# Nanobody design against a Trm112 family protein

The target is a Trm112 family protein from a Verrucomicrobiota bacterium.

Target: MEETLLELLCAPLSHAALRMASSTELRQINSRIQQRLIRNRDGSILDIELDGSLLCESEKTCYPIRDGLPVLVPGEAFDWPLTS

Starting nanobody (both chains are numbered sequentially): QVQLVESGGGSVQAGGSLRLSCAASGKDVNPAFYGWFRQAPGKEREGVAALLTIGNIPYYADSVKGRFTVSLDNAKNTVYLQMNSLKPEDTALYYCAATTRIPPSWSTPSEYDYWGQGTQVTVSA

Backbone model:
């Protein structure tokens, strides 16, 4: 059975819905990346700006988009927003 | 907030072509999906085509496949609908829509948060 790409665009463990980070949110994320202030769930410090990001509101996490490809891997997630 | 303005509608004879444009503007313009919907008098609004901006993946209603093409110009934040081989049954008010959420279906109007005011397409026999 052929799955649509759309059905695969959800949080990898919780299957929760995602949305695109806004332009403002992406700029804020990339600013923090440049300051080495973002650590992903694998423990790595992000140091390369993202092309975009998919935000999971229920998890309060983001997943990177790199070179136009969503990186929907649990270890690549990072917390966002950091506070409410 | 995203504002959408359609243009390019008009009247054409069957077999003709039209290209609709939808200019997206406003603060934080970064949709996940752009959609084209249409509504003929007395009918429900239906999905025509859509574009997932991640990867530029198009989706089409069966009734327009092979005749319509959706595309995006990122530099202009403008989505296009190229409509070829037009038929009288394509006559409708065409709407551009956008959403930042990843919807479960590309063709469900309630999943789209932002809507244009529509542009009329009339195809005469």
């Amino acid at each position: 059975m052929e799955e649509t790409l759309l059905e695969l665009l959800c949080a990898p463990l919780s299957h929760a819905a995602l949305r695109m980070a806004s332009s403002t949110e992406l700029r804020q994320i990339n600013s923090r990346i440049q300051q080495r202030l973002i650590r992903n769930r694998d423990g790595s410090i992000l140091d390369i700006e993202l092309d975009g990001s998919l935000l999971c509101e229920s998890e309060k996490t983001c997943y990177p988009i790199r070179d136009g490809l969503p990186v929907l891997v649990p270890g690549e997630a990072f917390d966002w927003p950091l506070t409410s | 907030q995203v504002q959408l303005v359609e243009s390019g509608g008009g009247s054409v004879q069957a077999g003709g072509s039209l290209r609709l444009s939808c200019a997206a503007s406003g603060k934080d313009v970064n949709p996940a999906f752009y959609g084209w919907f249409r509504q003929a008098p007395g009918k429900e609004r239906e999905g025509v085509a859509a574009l997932l901006t991640i990867g530029n993946i198009p989706y089409y209603a069966d009734s327009v496949k092979g005749r319509f093409t959706v595309s995006l110009d990122n530099a202009k934040n403008t989505v296009y609908l190229q409509m070829n081989s037009l038929k009288p049954e394509d006559t409708a008010l065409y709407y551009c829509a956008a959403t930042t959420r990843i919807p479960p279906s590309w063709s469900t109007p309630s999943e789209y948060d932002y809507w244009g005011q529509g542009t009329q397409v009339t195809v005469s026999a």

All structures and outcomes here are computed predictions about the interface, not measurements.

## Trial 1

Problem: The binder's Ala32 rests on target Met20, and its Gly55 grazes target Gly68. Will A32G with G55S strengthen predicted binding?

Solution: No, predicted binding weakens. Ser55 hydrogen-bonds to the Gly68 backbone, but Gly32 scarcely reaches Met20, and the lost methyl group may matter more. The starting design remains the parent, which is replaced only when a variant improves on it.

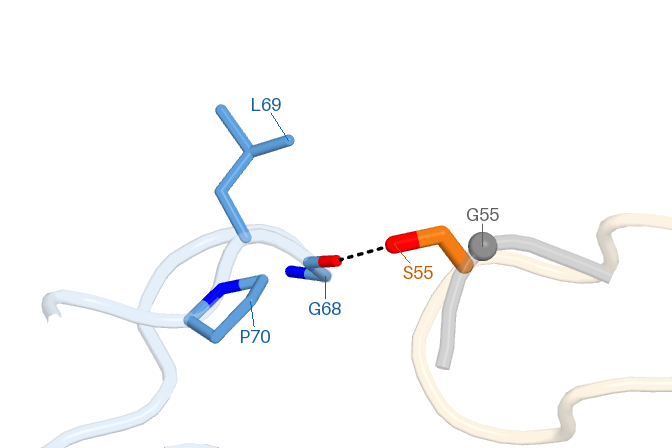
G55S beside target Gly68, Leu69 and Pro70, with the old side chain gray, the new one orange and target residues blue. These views use one predicted model apiece and draw its polar contacts as dashes; the text follows the consensus of the predictions, so the two can differ.

## Trial 2

Problem: The binder's Pro104 and Trp106 only brush target Leu6. True or false: P104V with W106D improves predicted binding.

Solution: False; modelled binding gets weaker. Val104 stays marginal, and Asp106 lies against target Met1. The contacts explain little, though proline and tryptophan may help shape CDR3.

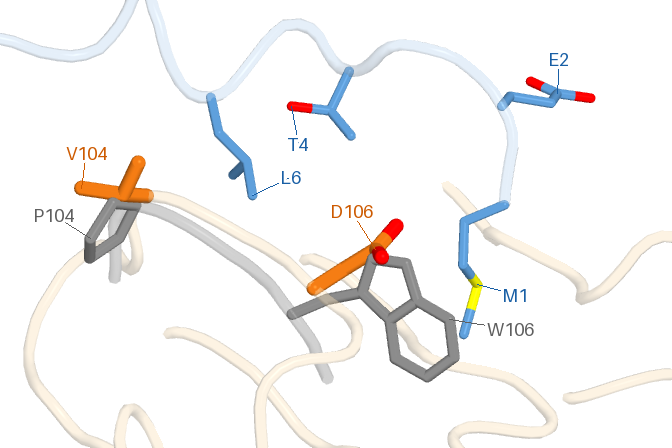
W106D and P104V near target Met1, Thr4 and Leu6.

## Trial 3

Problem: The binder's Val29 grazes target Ser23, and its Phe33 packs against target Leu6. Does V29Q with F33L strengthen computed binding?

Solution: Yes, computed binding strengthens, and this variant becomes the parent. Gln29 only skims target Ser22, and Leu33 makes no lasting contact. However, binder Asp28 gains hydrogen bonds to Ser22 and the Ser23 backbone, and binder Asn30 meets target Met20. CDR1 may be better seated, though neither change can be credited alone.

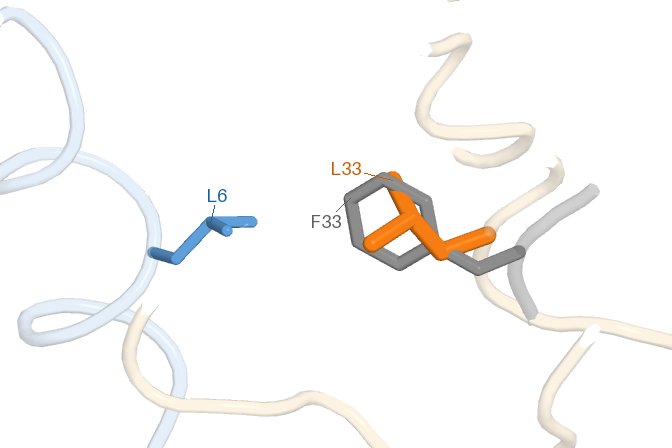
F33L beside target Leu6.

## Trial 4

Problem: The binder's Ile54 nestles among target Met20, Leu54, Ile65 and Pro70, while its Pro103 brushes target Leu6. Is the I54T, P103S variant predicted to bind more tightly or more loosely than the parent?

Solution: Much more loosely, in the model. Thr54 keeps only Met20, Ser103 stays peripheral, and binder Ser105 and Ser107 lose their hydrogen bonds to target Glu3. Threonine's hydroxyl probably suits this hydrophobic patch poorly.

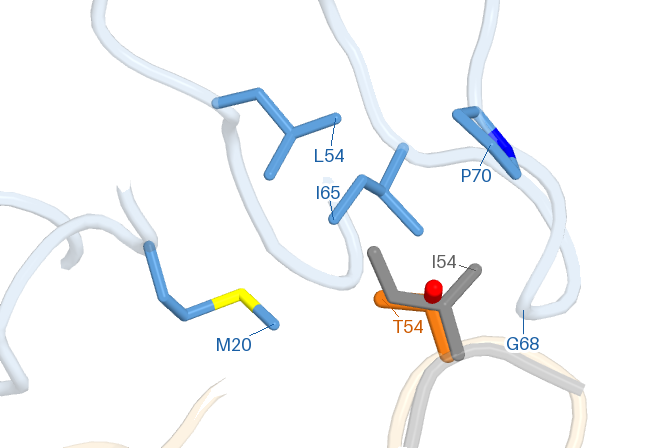
I54T among target Met20, Leu54, Ile65 and Pro70.

## Trial 5

Problem: The binder's Thr100 forms a backbone hydrogen bond with target Met20, and its Pro103 grazes target Leu6. Will T100N with P103G give stronger predicted engagement?

Solution: No, predicted engagement is weaker. Asn100 keeps the backbone bond and Gly103 still grazes Leu6, but binder Ile102 leaves target Leu54. Replacing a branched residue and a rigid one may loosen CDR3.

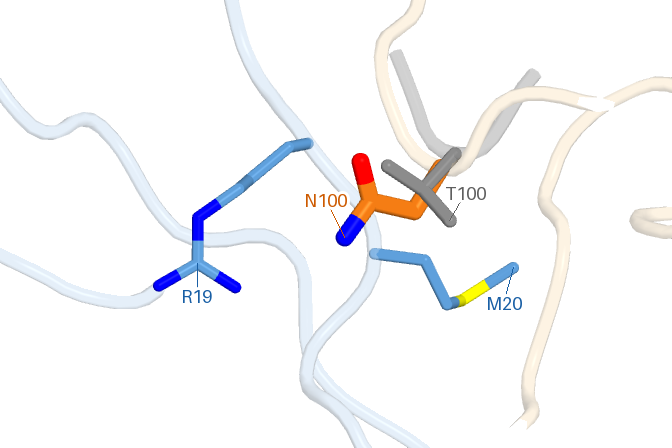
T100N beside target Arg19 and Met20.

## Trial 6

Problem: The binder's Asn30 touches target Met20 and hydrogen-bonds to the Ala21 backbone; its Pro104 skims target Glu3, Leu6 and Glu7. True or false: N30A with P104E strengthens modelled binding.

Solution: False; predicted binding declines. Ala30 keeps Met20 but loses the hydrogen bond. Glu104 sits near Glu7, and binder residues 105 to 107 release Glu3, possibly through repulsion between like charges.

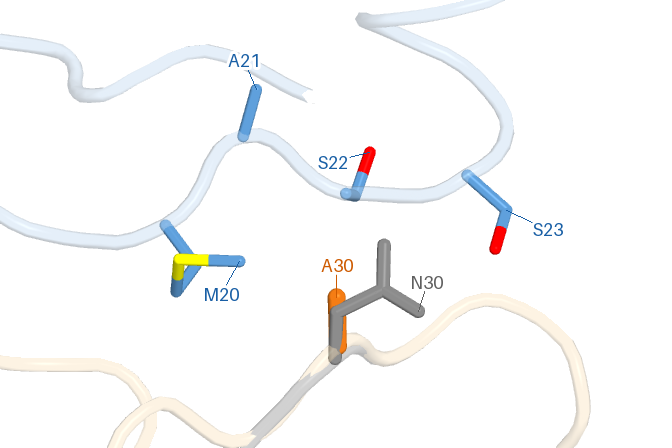
N30A beside target Met20, Ala21 and Ser22.

## Trial 7

Problem: The binder's Asp28 hydrogen-bonds along target Ser22, Ser23 and Thr24, and its Tyr59 lies against target Leu6. Does D28S with Y59L strengthen predicted binding?

Solution: No, predicted binding is far weaker, and no reliable pose emerges. Serine is probably too short to replace aspartate's hydrogen bonds at the start of a target helix, but losing tyrosine may also count.

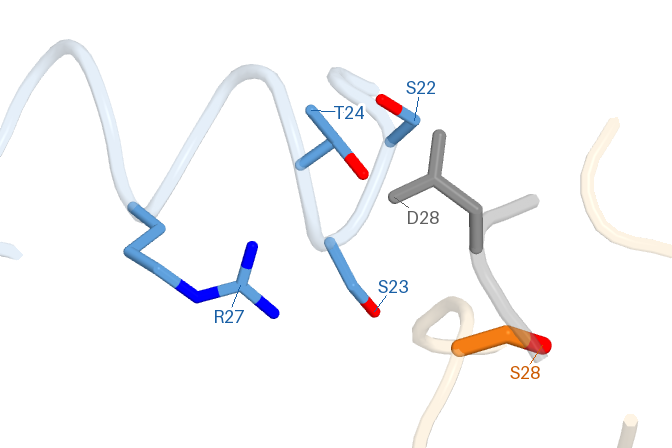
D28S near target Ser22, Ser23, Thr24 and Arg27.

## Trial 8

Problem: The binder's Asn30 contacts target Met20 and Ala21. Its Ile102 touches target Leu9 and Leu54 and pairs backbones with Leu18. Is the N30D, I102L variant a tighter or looser binder than the parent in the model?

Solution: Far looser, by prediction. Asp30 abandons Met20 and Ala21 to hydrogen-bond with target Ser23. Leu102 keeps the same partners, yet binder Leu52 and Tyr59 lose target Leu6. A charge near Met20, or leucine's different branching, could be unsettling the fit.

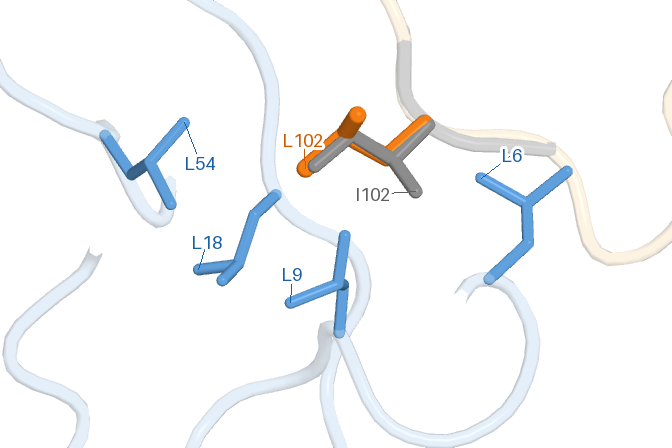
I102L among target Leu6, Leu9, Leu18 and Leu54.

## Trial 9

Problem: The binder's Lys27 grazes target Ser23, and its Ile54 occupies the patch of target Met20, Leu54, Ile65 and Pro70. Will K27W with I54E increase predicted affinity?

Solution: No, predicted affinity falls sharply, and the model cannot place the binder with confidence. Burying a carboxylate among hydrophobic side chains is the likely cost, although Trp27 is not tested separately.

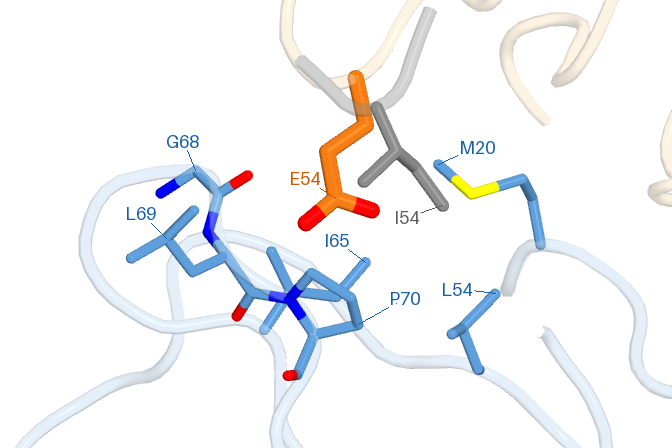
I54E, laid onto the parent's pose, among target Met20, Leu54, Ile65 and Pro70.

## Trial 10

Problem: The binder's Asn30 contacts target Met20 and Ala21, and its Ile54 contacts target Met20, Leu54, Ile65 and Pro70. True or false: N30V with I54V strengthens computed binding.

Solution: True, computed binding improves, making this the new parent. Val30 packs against Met20 and Ser22, while Val54 trades target Leu54 for Leu69. Binder Gly55 gains a backbone bond with target Gly68, and binder Ile57 and Tyr59 reach target Thr4, although some contacts with Glu3 and Leu9 go. The compact valines may let the loops settle closer, but their contributions cannot be separated.

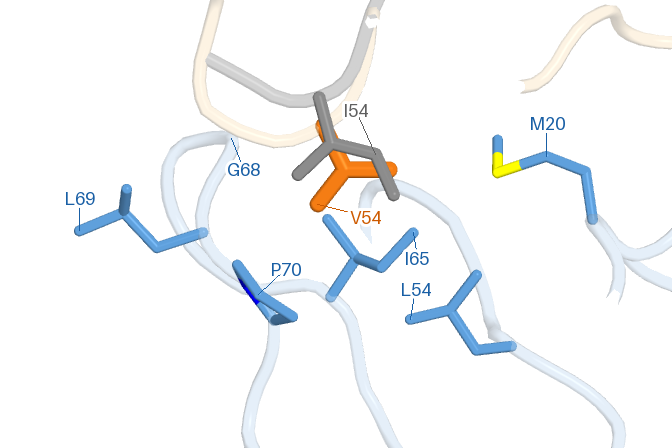
I54V among target Met20, Ile65, Leu69 and Pro70.

## Trial 11

Problem: The binder's Ala32 brushes target Met20, with which its Thr100 shares a backbone bond. Does A32I with T100Y strengthen modelled binding?

Solution: No, modelled binding is much weaker, with no dependable pose. The larger side chains may crowd the space around Met20.

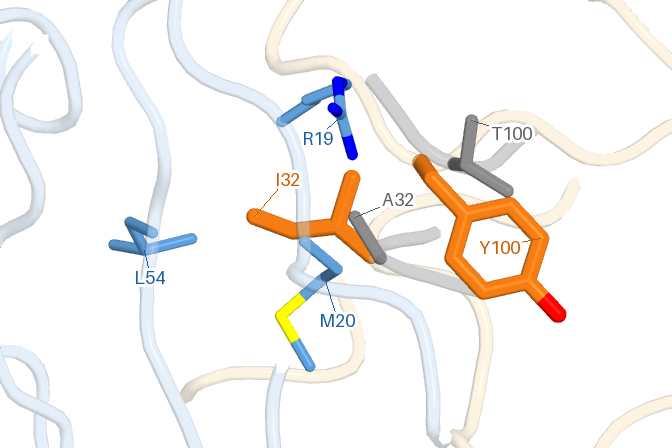
T100Y and A32I near target Arg19, Met20 and Leu54.

## Trial 12

Problem: The binder's Val54 touches target Met20, Ile65, Leu69 and Pro70, and its Pro103 rests on target Leu6. Is the V54L, P103L variant predicted to be tighter or looser than the parent?

Solution: Neither; predicted affinity is about equal, so the parent stays. The new leucine at 54 contacts target Met20, Leu54 and Ile65, while Leu103 only grazes Leu6. Hydrogen bonds to target Gly68 and Thr4 vanish, yet the patch seems to accept another aliphatic shape.

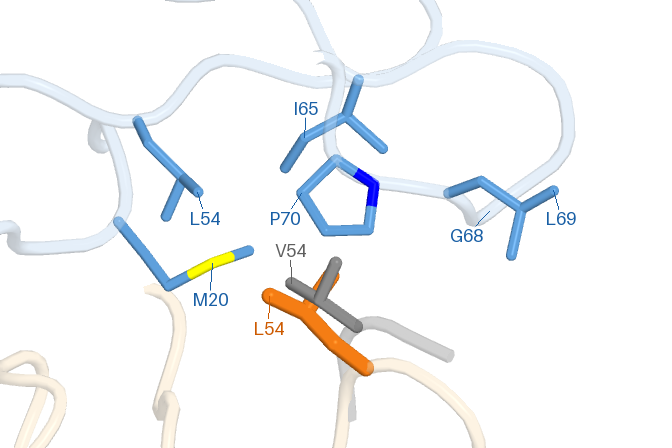
V54L among target Met20, Leu54, Ile65 and Pro70.

## Trial 13

Problem: The binder's Pro31 skims target Met20, and its Ser105 skims target Leu6. Will P31F with S105T give stronger computed binding?

Solution: No, computed binding is weaker. Phe31 still hardly meets Met20. Thr105 reaches target Glu3, but binder Ile57 and Tyr59 lose target Thr4. Removing proline may let CDR1 shift unfavorably.

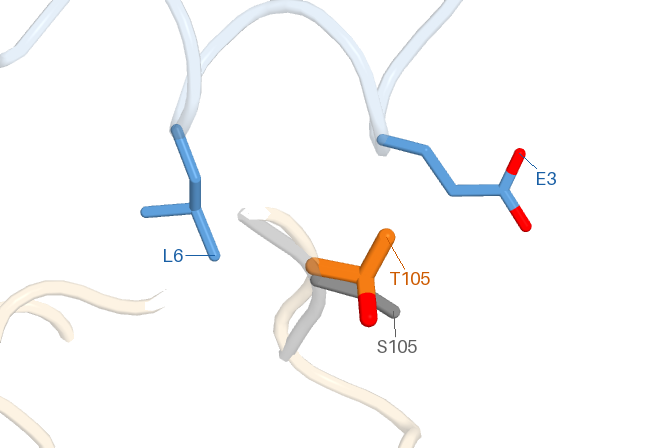
S105T beside target Glu3 and Leu6.

## Trial 14

Problem: The binder's Gln29 has no consistent target partner, and its Ala32 grazes target Met20. True or false: Q29V with A32G strengthens predicted binding.

Solution: False; predicted binding drops steeply. Val29 and Gly32 make similarly little contact, but binder Asp28 loses its bond to target Ser22, and the contacts with target Thr4 disappear. These positions probably act indirectly, by shaping CDR1.

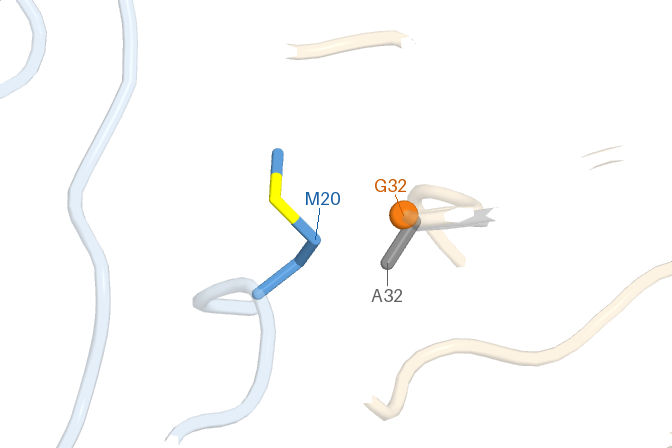
A32G beside target Met20.

## Trial 15

Problem: The binder's Asp28 hydrogen-bonds with target Ser22, Ser23 and Thr24. Its Ile102 touches target Leu6, Leu9 and Leu54 and pairs backbones with Leu18. Does D28S with I102V strengthen computed binding?

Solution: No, computed binding is far weaker. Ser28 retains only the backbone bond to Ser23. Val102 keeps Leu9 and packs against Leu18 while still bonding to it, but misses Leu6 and Leu54. Both side chains appear too short.

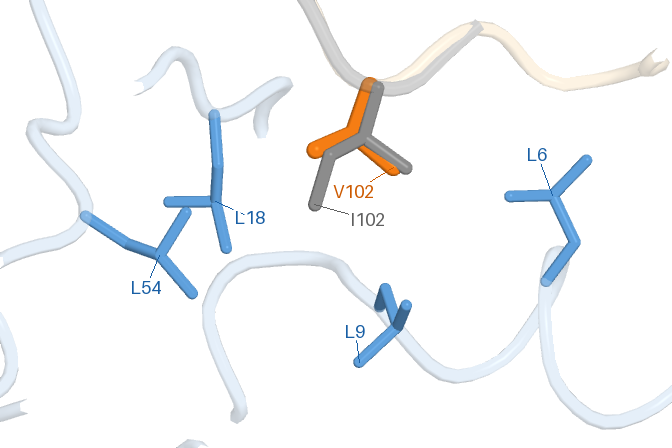
I102V among target Leu6, Leu9, Leu18 and Leu54.

## Trial 16

Problem: The binder's Leu52 lies against target Leu6, and its Gly55 shares a backbone bond with target Gly68. Is the L52F, G55A variant predicted to be tighter or looser than the parent?

Solution: Neither; expected affinity roughly matches, and the parent stays. Phe52 contacts target Leu9 instead, Ala55 loses the backbone bond, and binder Ile102 adds packing against target Leu18. Gains and losses may cancel.

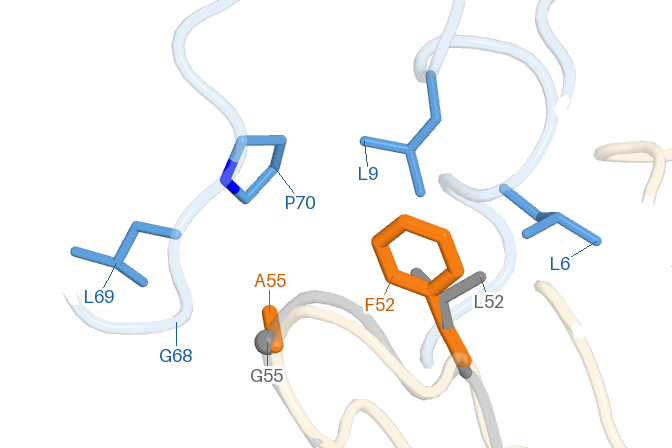
L52F and G55A near target Leu6, Leu9, Gly68 and Pro70.

## The final design

The best design comes from trial 10 and carries V29Q, N30V, F33L and I54V. It is predicted to bind far better than the start, with a confidently modelled interface.

Final nanobody: QVQLVESGGGSVQAGGSLRLSCAASGKDQVPALYGWFRQAPGKEREGVAALLTVGNIPYYADSVKGRFTVSLDNAKNTVYLQMNSLKPEDTALYYCAATTRIPPSWSTPSEYDYWGQGTQVTVSA

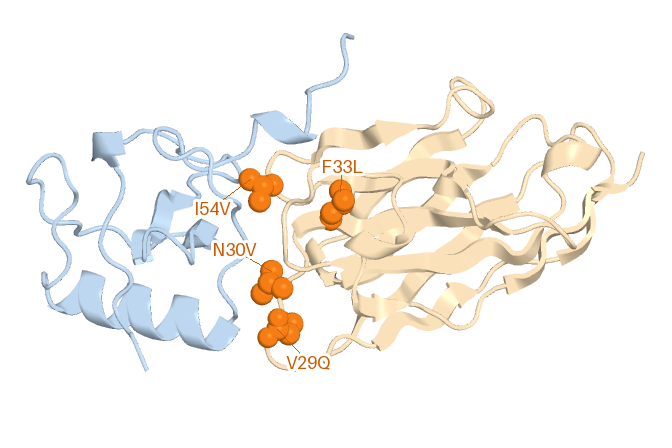
The final complex, with the target pale blue, the binder pale orange and changed side chains as orange spheres.

## What the target wants

Because changes come in pairs, preferences at single positions are inferences.

In CDR1, the predictions favor Asp28 for hydrogen bonding to target Ser22 through Thr24, and valine at 30 against target Met20. Gln29, Pro31, Ala32 and Leu33 may support the loop's shape.

In CDR2, they favor an aliphatic residue at 54 for the patch around target Met20, Ile65 and Pro70. Binder position 52 appears to accept leucine or phenylalanine, while Gly55, Ile57 and Tyr59 add contacts with target Gly68, Thr4 and Leu6.

In CDR3, they favor Thr100 and Ile102, whose backbones bond to target Met20 and Leu18, with the isoleucine reaching among target Leu6, Leu9 and Leu54.

The predictions argue against serine at binder position 28, polar or charged residues at 54, acids at 30 or 104, glycine at 32, added bulk at 32 and 100 together, and even conservative replacements of Ile102.